How does a binder hold on to a surface where exposed backbone and a small hydrophobic patch lie among charges of both signs? This is the problem posed by a site on the YHS domain-containing protein from Paracoccus. Polar groups give up water when they are covered and need new partners, while nonpolar ones need side chains that fit their shape.

The target sequence, possibly one domain of the protein, is: MRHLVFSFALTMLSSLPVQAQDWALGGFDPVGYADAGRAVPGRSDIATMWQGKLWHFASEENRARFESDPRSFAPDFDGICPVSLSEGQPQRGDPRYFAIIKGHLYLLRSGAAERKLRQNSETVLKHARTAWRDD

The starting binder is a nanobody: QVQLVESGGGLVQAGGSLRLSCAASGSISNVRSMGWYRQAPGKQRELVAAITRGDKTDYADSVKGRFTISRDNAKNTVYLQMNSLKPGDTAVYYCNLIIREGDDIPPYWGQGTQVTVSS

Computed backbone of the complex, before any changes:
Amino acid sequence: MRHLVFSFALTMLSSLPVQAQDWALGGFDPVGYADAGRAVPGRSDIATMWQGKLWHFASEENRARFESDPRSFAPDFDGICPVSLSEGQPQRGDPRYFAIIKGHLYLLRSGAAERKLRQNSETVLKHARTAWRDD
Amino acid sequence: QVQLVESGGGLVQAGGSLRLSCAASGSISNVRSMGWYRQAPGKQRELVAAITRGDKTDYADSVKGRFTISRDNAKNTVYLQMNSLKPGDTAVYYCNLIIREGDDIPPYWGQGTQVTVSS
């Protein structure tokens, strides 16, 4: 049976097929940012599902740490670039451009946005939080 | 799908006041925030004021104490009361909504209204 197609009906339940949109952080390890201070690729065989997305990890230890408190490692703003939010023009961050500020992970849409955030983080994040809030 | 209708701009002398209005039409079922941005000639667009569904506000430092953002939920309208206007407030003022549509957060912009403050 040569039917890549028939996996579709059964995979609707699981969402197991990997697509870039379904991968959190493009497959980078969210714990790795905090520990290594850089974007660290996760392994596809070390993963967990959280909030409808597949999260990859560089080690079993990192997966366990994430699973114990996922919100402490997940990027703020669901990975939307805070610079773009502060400008009223939301865009998804690129996992290769990031900042850790007061223990929070932020993804930026570009190197220029990363530099802008680092230069003026207090103001940018204040505006981004206002644009993001549902309260 | 959502349209923004701005009003209230114009010419005013320094020290004067204007009130901008922005009425949203169409579906806004997941509005996260509403706000005003401005762009003066030769400058980048900048935030002026924003307001959340819970009435939390944020202001640019240059307008704090002079401008007040508010809204009327029944009319889906956001207002900007601008007092003690200065020539440096001269700009095109844009209304903005940020709406969540599934996984997307598309922005919506008005066409802009000119505010000119003469000395």
């Amino acid at each position: 049976m040569r039917h890549l197609v028939f996996s579709f009906a059964l995979t609707m339940l699981s969402s197991l097929p990997v697509q870039a949109q379904d991968w959190a952080l493009g497959g980078f390890d969210p714990v790795g940012y905090a520990d290594a201070g850089r974007a660290v690729p996760g392994r596809s065989d070390i993963a967990t599902m959280w909030q409808g997305k597949l999260w990859h990890f560089a080690s079993e230890e990192n997966r366990a740490r994430f699973e114990s408190d996922p919100r402490s490692f997940a990027p703020d703003f669901d990975g939307i670039c805070p610079v773009s939010l502060s400008e009223g023009q939301p865009q998804r961050g690129d996992p290769r451009y990031f900042a850790i500020i007061k223990g929070h992970l932020y993804l930026l849409r570009s190197g220029a946005a990363e530099r802008k955030l680092r230069q003026n983080s207090e103001t940018v994040l204040k505006h981004a939080r206002t644009a993001w809030r549902d309260d | 799908q959502v349209q923004l209708v701005e009003s209230g701009g114009g010419l005013v002398q320094a020290g004067g006041s204007l009130r901008l209005s922005c009425a949203a039409s169409g579906s806004i079922s997941n509005v996260r925030s509403m706000g005003w941005y401005r762009q003066a000639p030769g400058k980048q667009r900048e935030l002026v004021a924003a307001i959340t569904r819970g009435d939390k506000t944020d202001y640019a430092d240059s307008v704090k104490g002079r401008f007040t953002i508010s809204r009327d939920n029944a009319k889906n309208t956001v207002y900007l009361q601008m007092n003690s206007l200065k020539p440096g407030d001269t700009a095109v003022y844009y209304c903005n909504l940020i709406i969540r549509e599934g996984d997307d957060i598309p922005p919506y912009w008005g066409q802009g209204t000119q505010v000119t403050v003469s000395s």

Every structure and every effect on binding described here is computed, not measured. Residues are numbered sequentially along each chain, without an antibody scheme. Each design is made from, and compared with, the best one so far, called the parent.

What happens with I105L, a replacement in the binder's CDR3 loop?

Prediction: Binding is improved, and this design becomes the parent. Isoleucine lies against the target's hydrophobic I80, P90 and W132, and leucine keeps the last two. Elsewhere, the backbone of binder G54 gains a hydrogen bond to target D135, while that of binder D103 loses one to target R92. Leucine's different branching may suit the patch, though the contacts do not settle why.

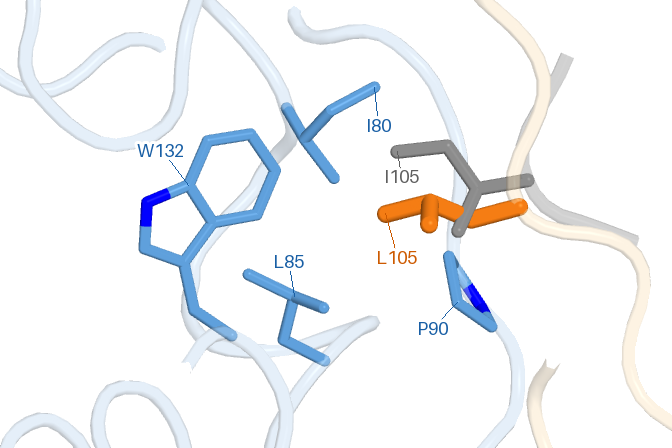
I105L, with the old side chain in gray, the new one in orange, and target I80, L85, P90 and W132 in blue. Each close-up shows one of several predicted models, with close polar atoms joined by dashes; the description keeps to bonds found in a majority of the models.

What comes of pairing R53N in CDR2 with P107S in CDR3?

Prediction: The modelled interaction gets much weaker, so the parent stays. Binder R53 rests against target D135, whereas asparagine finds no lasting partner. At binder position 107, serine exchanges proline's packing against target Q89 and P90 for a hydrogen bond to the target's G88 backbone. Binder G54 also loses its bond to target D135. Neither replacement can be blamed alone.

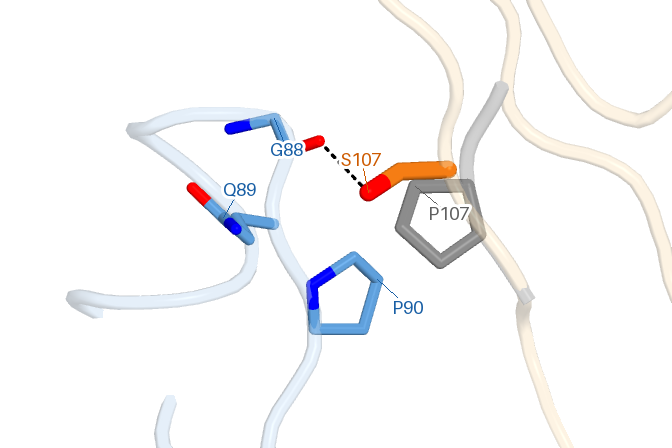
P107S beside target G88, Q89 and P90.

How does the binder respond to Y59R in CDR2 together with R100Q in CDR3?

Prediction: Binding is greatly reduced, and both are dropped. Binder Y59 only grazes target K126 and H127, and arginine there grazes H127 alone. Glutamine gives up the faint contact of binder R100 with target W132, and the bond from binder G54 to target D135 disappears. A positive charge near target K126 may be unwelcome, but the two effects cannot be separated.

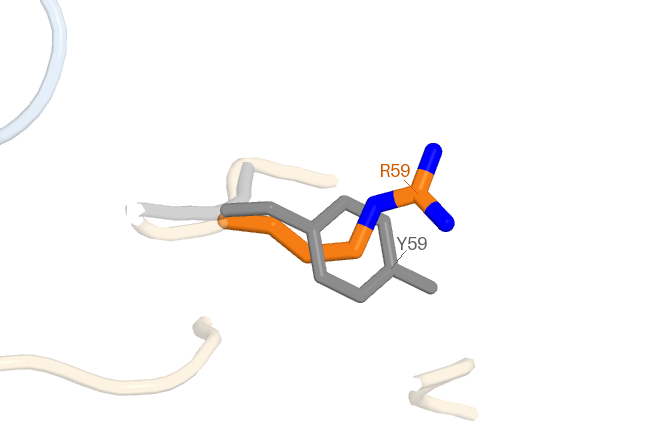
Y59R, with no target residue near enough to draw.

What does R53G do on its own?

Prediction: It makes the modelled interaction much weaker and is not kept. Removing the side chain ends its contact with target D135. Binder R32 loses its hydrogen bond to the target's W132 backbone, and binder D58 stops packing against target H127. New contacts, including a salt bridge from binder D61 to target K126, apparently fail to compensate. In this parent, the effect seems to spread beyond the replaced residue.

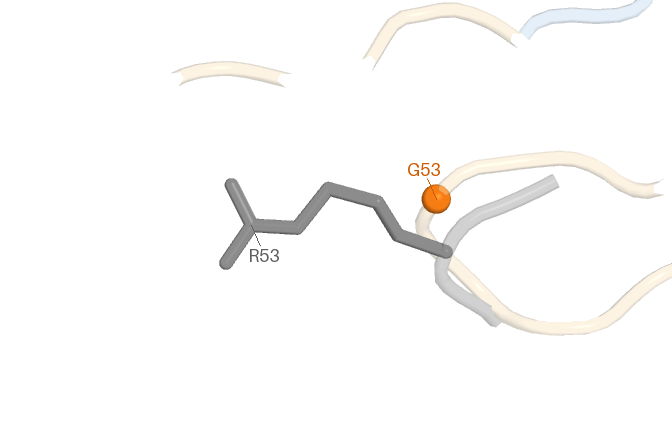
R53G, with the old binder laid onto the new pose and no target residue within drawing range.

What if CDR1 receives R32S?

Prediction: Binding falls sharply, and the parent is retained. Binder R32 hydrogen bonds to the backbone of target W132 and lies against target D134. The serine design cannot be placed reliably on the target, so its contacts are unknown. The arginine may help position the loop in this particular parent.

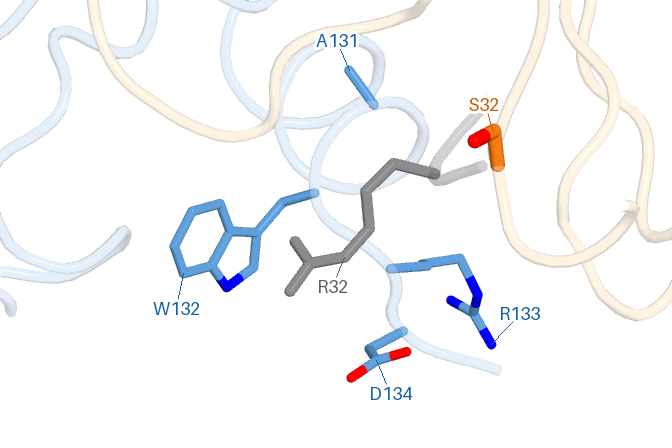
R32S laid onto the parent's pose, near target A131, W132, R133 and D134.

How does P107S fare by itself?

Prediction: The modelled interaction gets stronger, and P107S joins I105L in the parent. Proline sits against target Q89 and P90, while serine merely brushes these and G88. Binder W109 also loses a hydrogen bond to target Q89, so the contacts do not explain the gain. The result does suggest that the earlier pair suffers from R53N, alone or in combination.

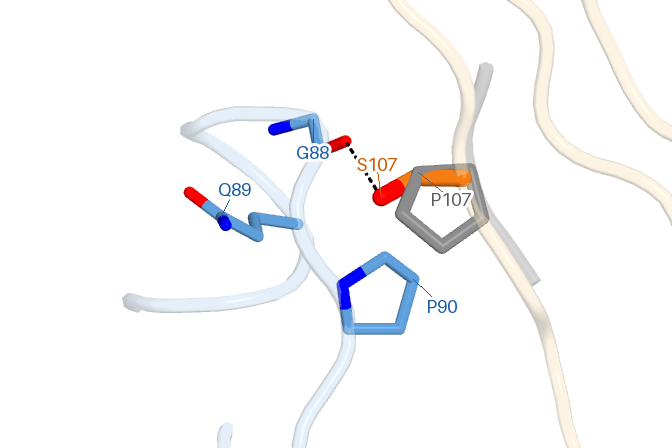
P107S and the target's G88, Q89 and P90.

What follows from combining Y59K with S107D?

Prediction: Binding is much reduced, and neither is carried forward. In the parent, both positions touch the target only lightly, Y59 near target K126 and H127, and S107 near target G88 to P90. The new design has no trustworthy pose. Lysine near another lysine, or a carboxylate stripped of water beside an uncharged loop, could each be costly.

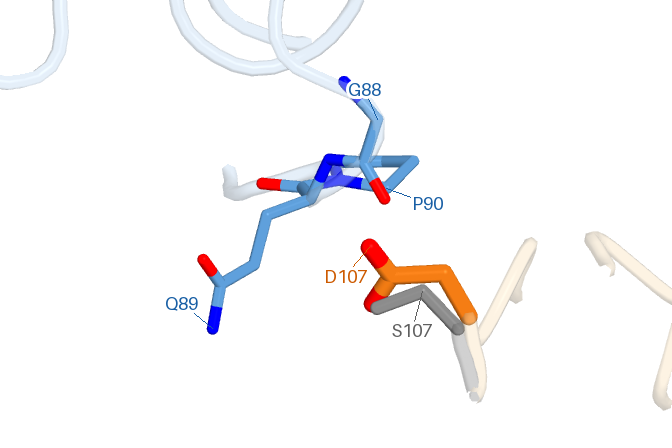
S107D laid onto the parent's pose, beside target G88, Q89 and P90.

What is the effect of N30D in CDR1?

Prediction: The modelled interaction becomes far weaker, leaving the parent in place. Neither asparagine nor aspartate makes a stable target contact here. The losses appear in CDR2, where binder T52 parts from target R133, and both T52 and G54 lose hydrogen bonds to target D135. The added charge may act indirectly, but no local contact accounts for it.

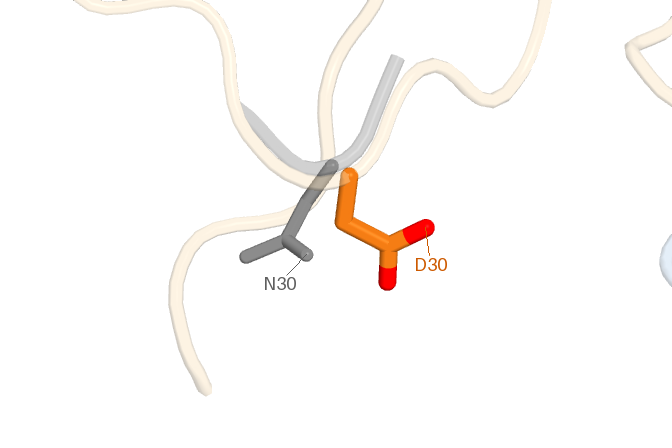
N30D, with no target residue close enough to show.

What about two CDR2 replacements, G54L and D58Q?

Prediction: Binding drops steeply, and the pair is set aside. No dependable pose emerges. In the parent, binder D58 forms a salt bridge with target K126, hydrogen bonds to target H127 and packs against both and T130. Neutral glutamine cannot supply that salt bridge. Leucine might also crowd the place where the binder's G54 backbone bonds to target D135, so either could be responsible.

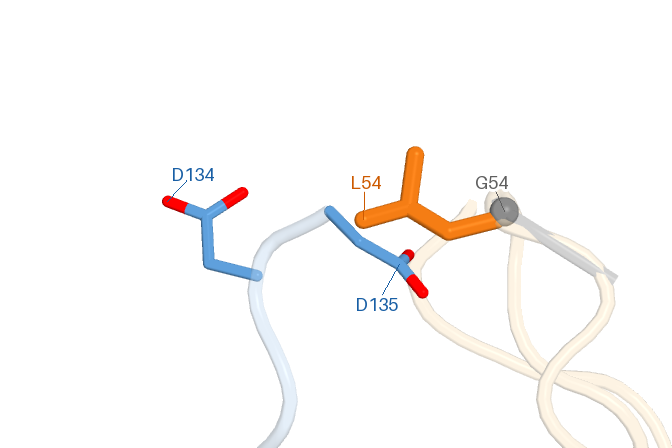
G54L laid onto the parent's pose, near target D134 and D135.

And if D58Q is paired with R32I?

Prediction: The modelled interaction is again much weaker, and the parent stands. This design also lacks a reliable placement. Isoleucine's side chain cannot reproduce the hydrogen bonds from binder R32 to the backbone of target W132 and R133, and glutamine removes the charge facing target K126. Suspicion of D58Q grows, although it is not isolated.

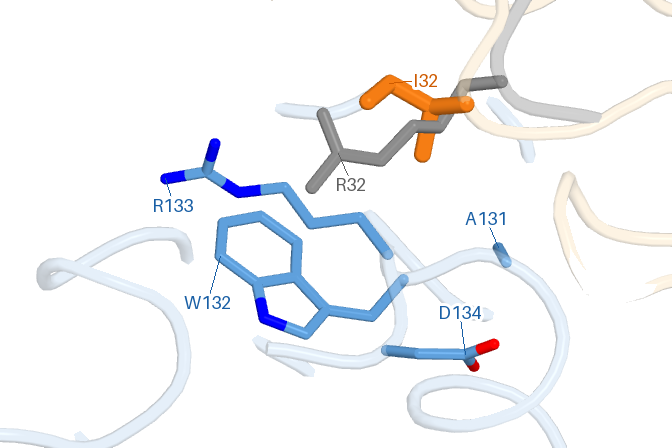
R32I with target A131, W132, R133 and D134.

What results when R32S in CDR1 accompanies T52S in CDR2?

Prediction: Binding is improved, and both serines enter the parent. Binder S32 hydrogen bonds to the backbone of target A131, replacing arginine's contacts with target W132 to D134. Binder S52 stays against target T130 but gives up threonine's contacts with target R133 and D135. Meanwhile, binder S33 settles against target A131, and binder R100 packs against target W132 and bonds to its backbone. Smaller side chains may let their neighbours approach this stretch more closely. Since R32S alone does badly in an earlier parent, which has T52 and P107, its effect appears to depend on its surroundings.

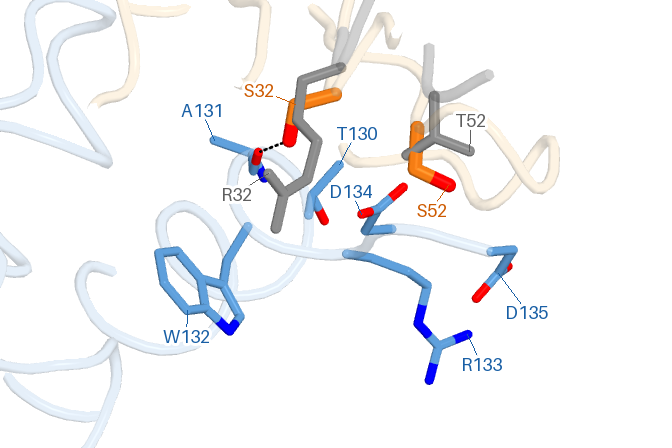
R32S and T52S along the target stretch from T130 to D135.

How does a design with S32I and D58N compare?

Prediction: Its modelled interaction is far weaker, and it is discarded. With no credible pose, only the parent's contacts offer clues. Isoleucine lacks the hydroxyl with which serine can bond to the target's A131 backbone. Asparagine keeps aspartate's size but loses the charge that pairs with target K126. Either loss could matter.

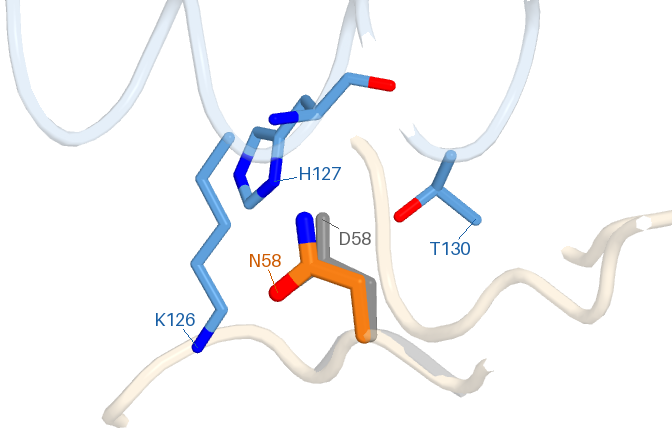
D58N laid onto the parent's pose, facing target K126, H127 and T130.

What happens when S52T restores the original threonine?

Prediction: Binding is reduced, so serine stays. Threonine still meets target T130 and adds packing and a hydrogen bond with target D134. However, binder S33 loses its contact with target A131, and binder D103 loses a salt bridge to target K53. This isolates a benefit of serine at position 52 in this parent. The extra methyl group plausibly disturbs the wider fit, even as the residue itself gains contacts.

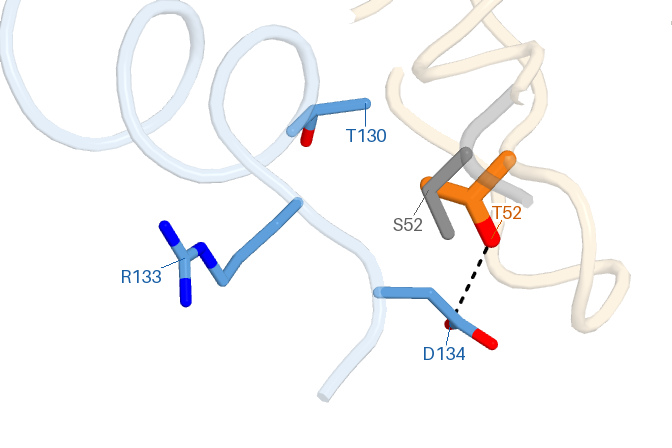
S52T among target T130, R133 and D134.

What do the conservative replacements R53K and L105V do together?

Prediction: The modelled interaction gets weaker, and neither is adopted. Binder R53 skims target R133, D134 and D135, while lysine skims only R133. Valine keeps leucine's contacts with target I80 and P90 but does not reach W132. Binder R100 gains a salt bridge to target D78. Lost packing against the tryptophan is a reasonable explanation, though the lysine may contribute.

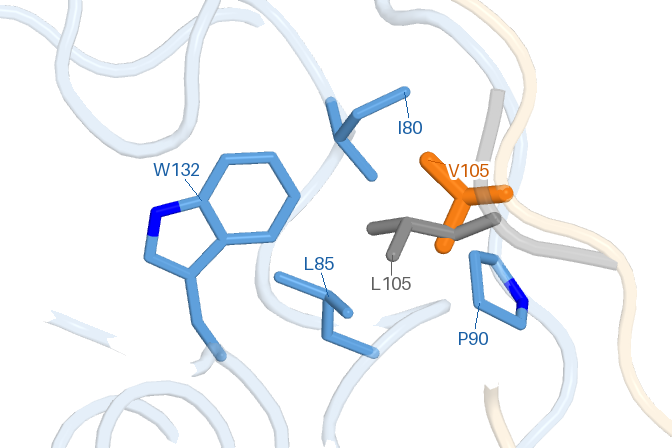
L105V with target I80, L85, P90 and W132.

What is the outcome of making N30D and R53G at once?

Prediction: Binding is improved, and both are carried forward. Where asparagine has no steady partner, binder D30 forms a salt bridge with target R133. Binder R53 touches the target only lightly in this parent, so glycine sacrifices little. Removing that arginine may clear space and positive charge from around target R133, letting the aspartate engage it. Each replacement alone is strongly unfavorable in an earlier parent, so the gain could reflect cooperation between them, the intervening changes, or both.

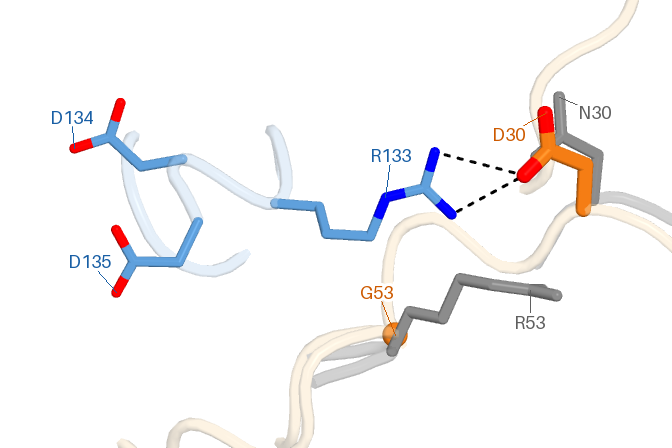
R53G and N30D near target R133, D134 and D135.

What does I98V do in CDR3?

Prediction: Binding is greatly reduced, and isoleucine is kept. Binder I98 lies against target G88 and P90, but valine, one carbon smaller, holds no lasting contact. The binder shifts, separating its D30 and S52 from target R133 and ending the packing of its N96 against target G88. The full reach of isoleucine seems to help seat the whole interface.

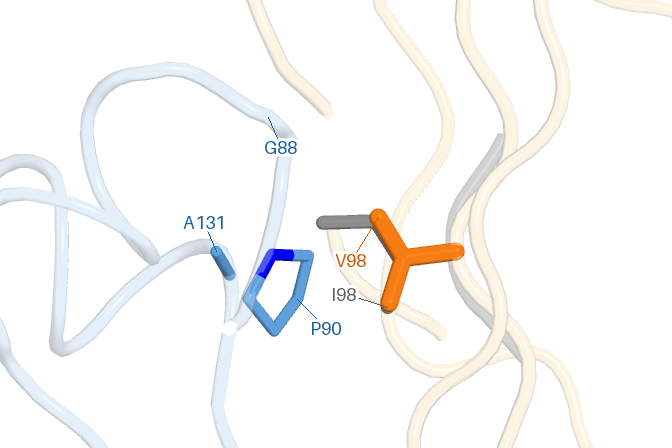
I98V beside target G88, P90 and A131.

How does the interface take S52H?

Prediction: The modelled interaction gets much weaker, and the parent is unchanged. Binder S52 fits against target T130 and R133, while the histidine design yields no reliable arrangement. A bulky ring probably does not fit there, which agrees with the milder penalty for threonine.

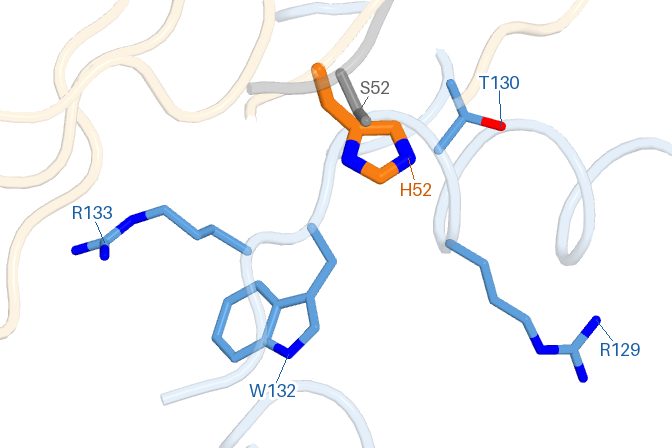
S52H with target R129, T130, W132 and R133.

The best design overall carries N30D, R32S, T52S, R53G, I105L and P107S. Its predicted binding is much improved over the start, and its interface is modelled with confidence.

Its sequence is: QVQLVESGGGLVQAGGSLRLSCAASGSISDVSSMGWYRQAPGKQRELVAAISGGDKTDYADSVKGRFTISRDNAKNTVYLQMNSLKPGDTAVYYCNLIIREGDDLPSYWGQGTQVTVSS

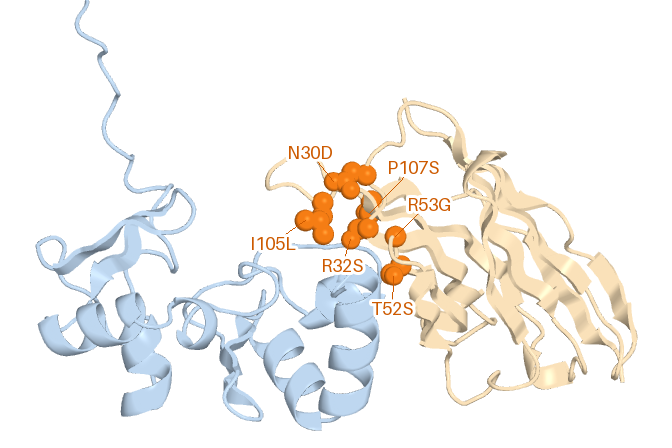
The whole final complex, with the target in pale blue, the binder in pale orange and side chains that differ from the start as orange spheres.

What, then, does this target want from a binder?

Around the target's G88, P90 and W132, the predictions favor hydrophobic side chains with enough reach: isoleucine at binder position 98 and leucine at 105, with serine preferred to proline at 107. Binder Y37 and N96 hydrogen bond to the target backbone here, although neither is varied.

Along the target's T130 to R133, they favor small polar residues, with serines at binder positions 32 and 52 and binder R100 reaching target W132. Opposite the target's positive charges they favor acids: binder D58 for K126, and binder D30, accompanied by G53, for R133.

The predictions argue against shortening binder I98 or enlarging S52. Designs that neutralize D58, put a positive charge at 59 or place an acid at 107 also do badly, though always with a second replacement present. Binder positions 30, 32, 52 and 53 are best judged together, because a replacement that weakens the modelled interaction in one setting can belong to a stronger design in another.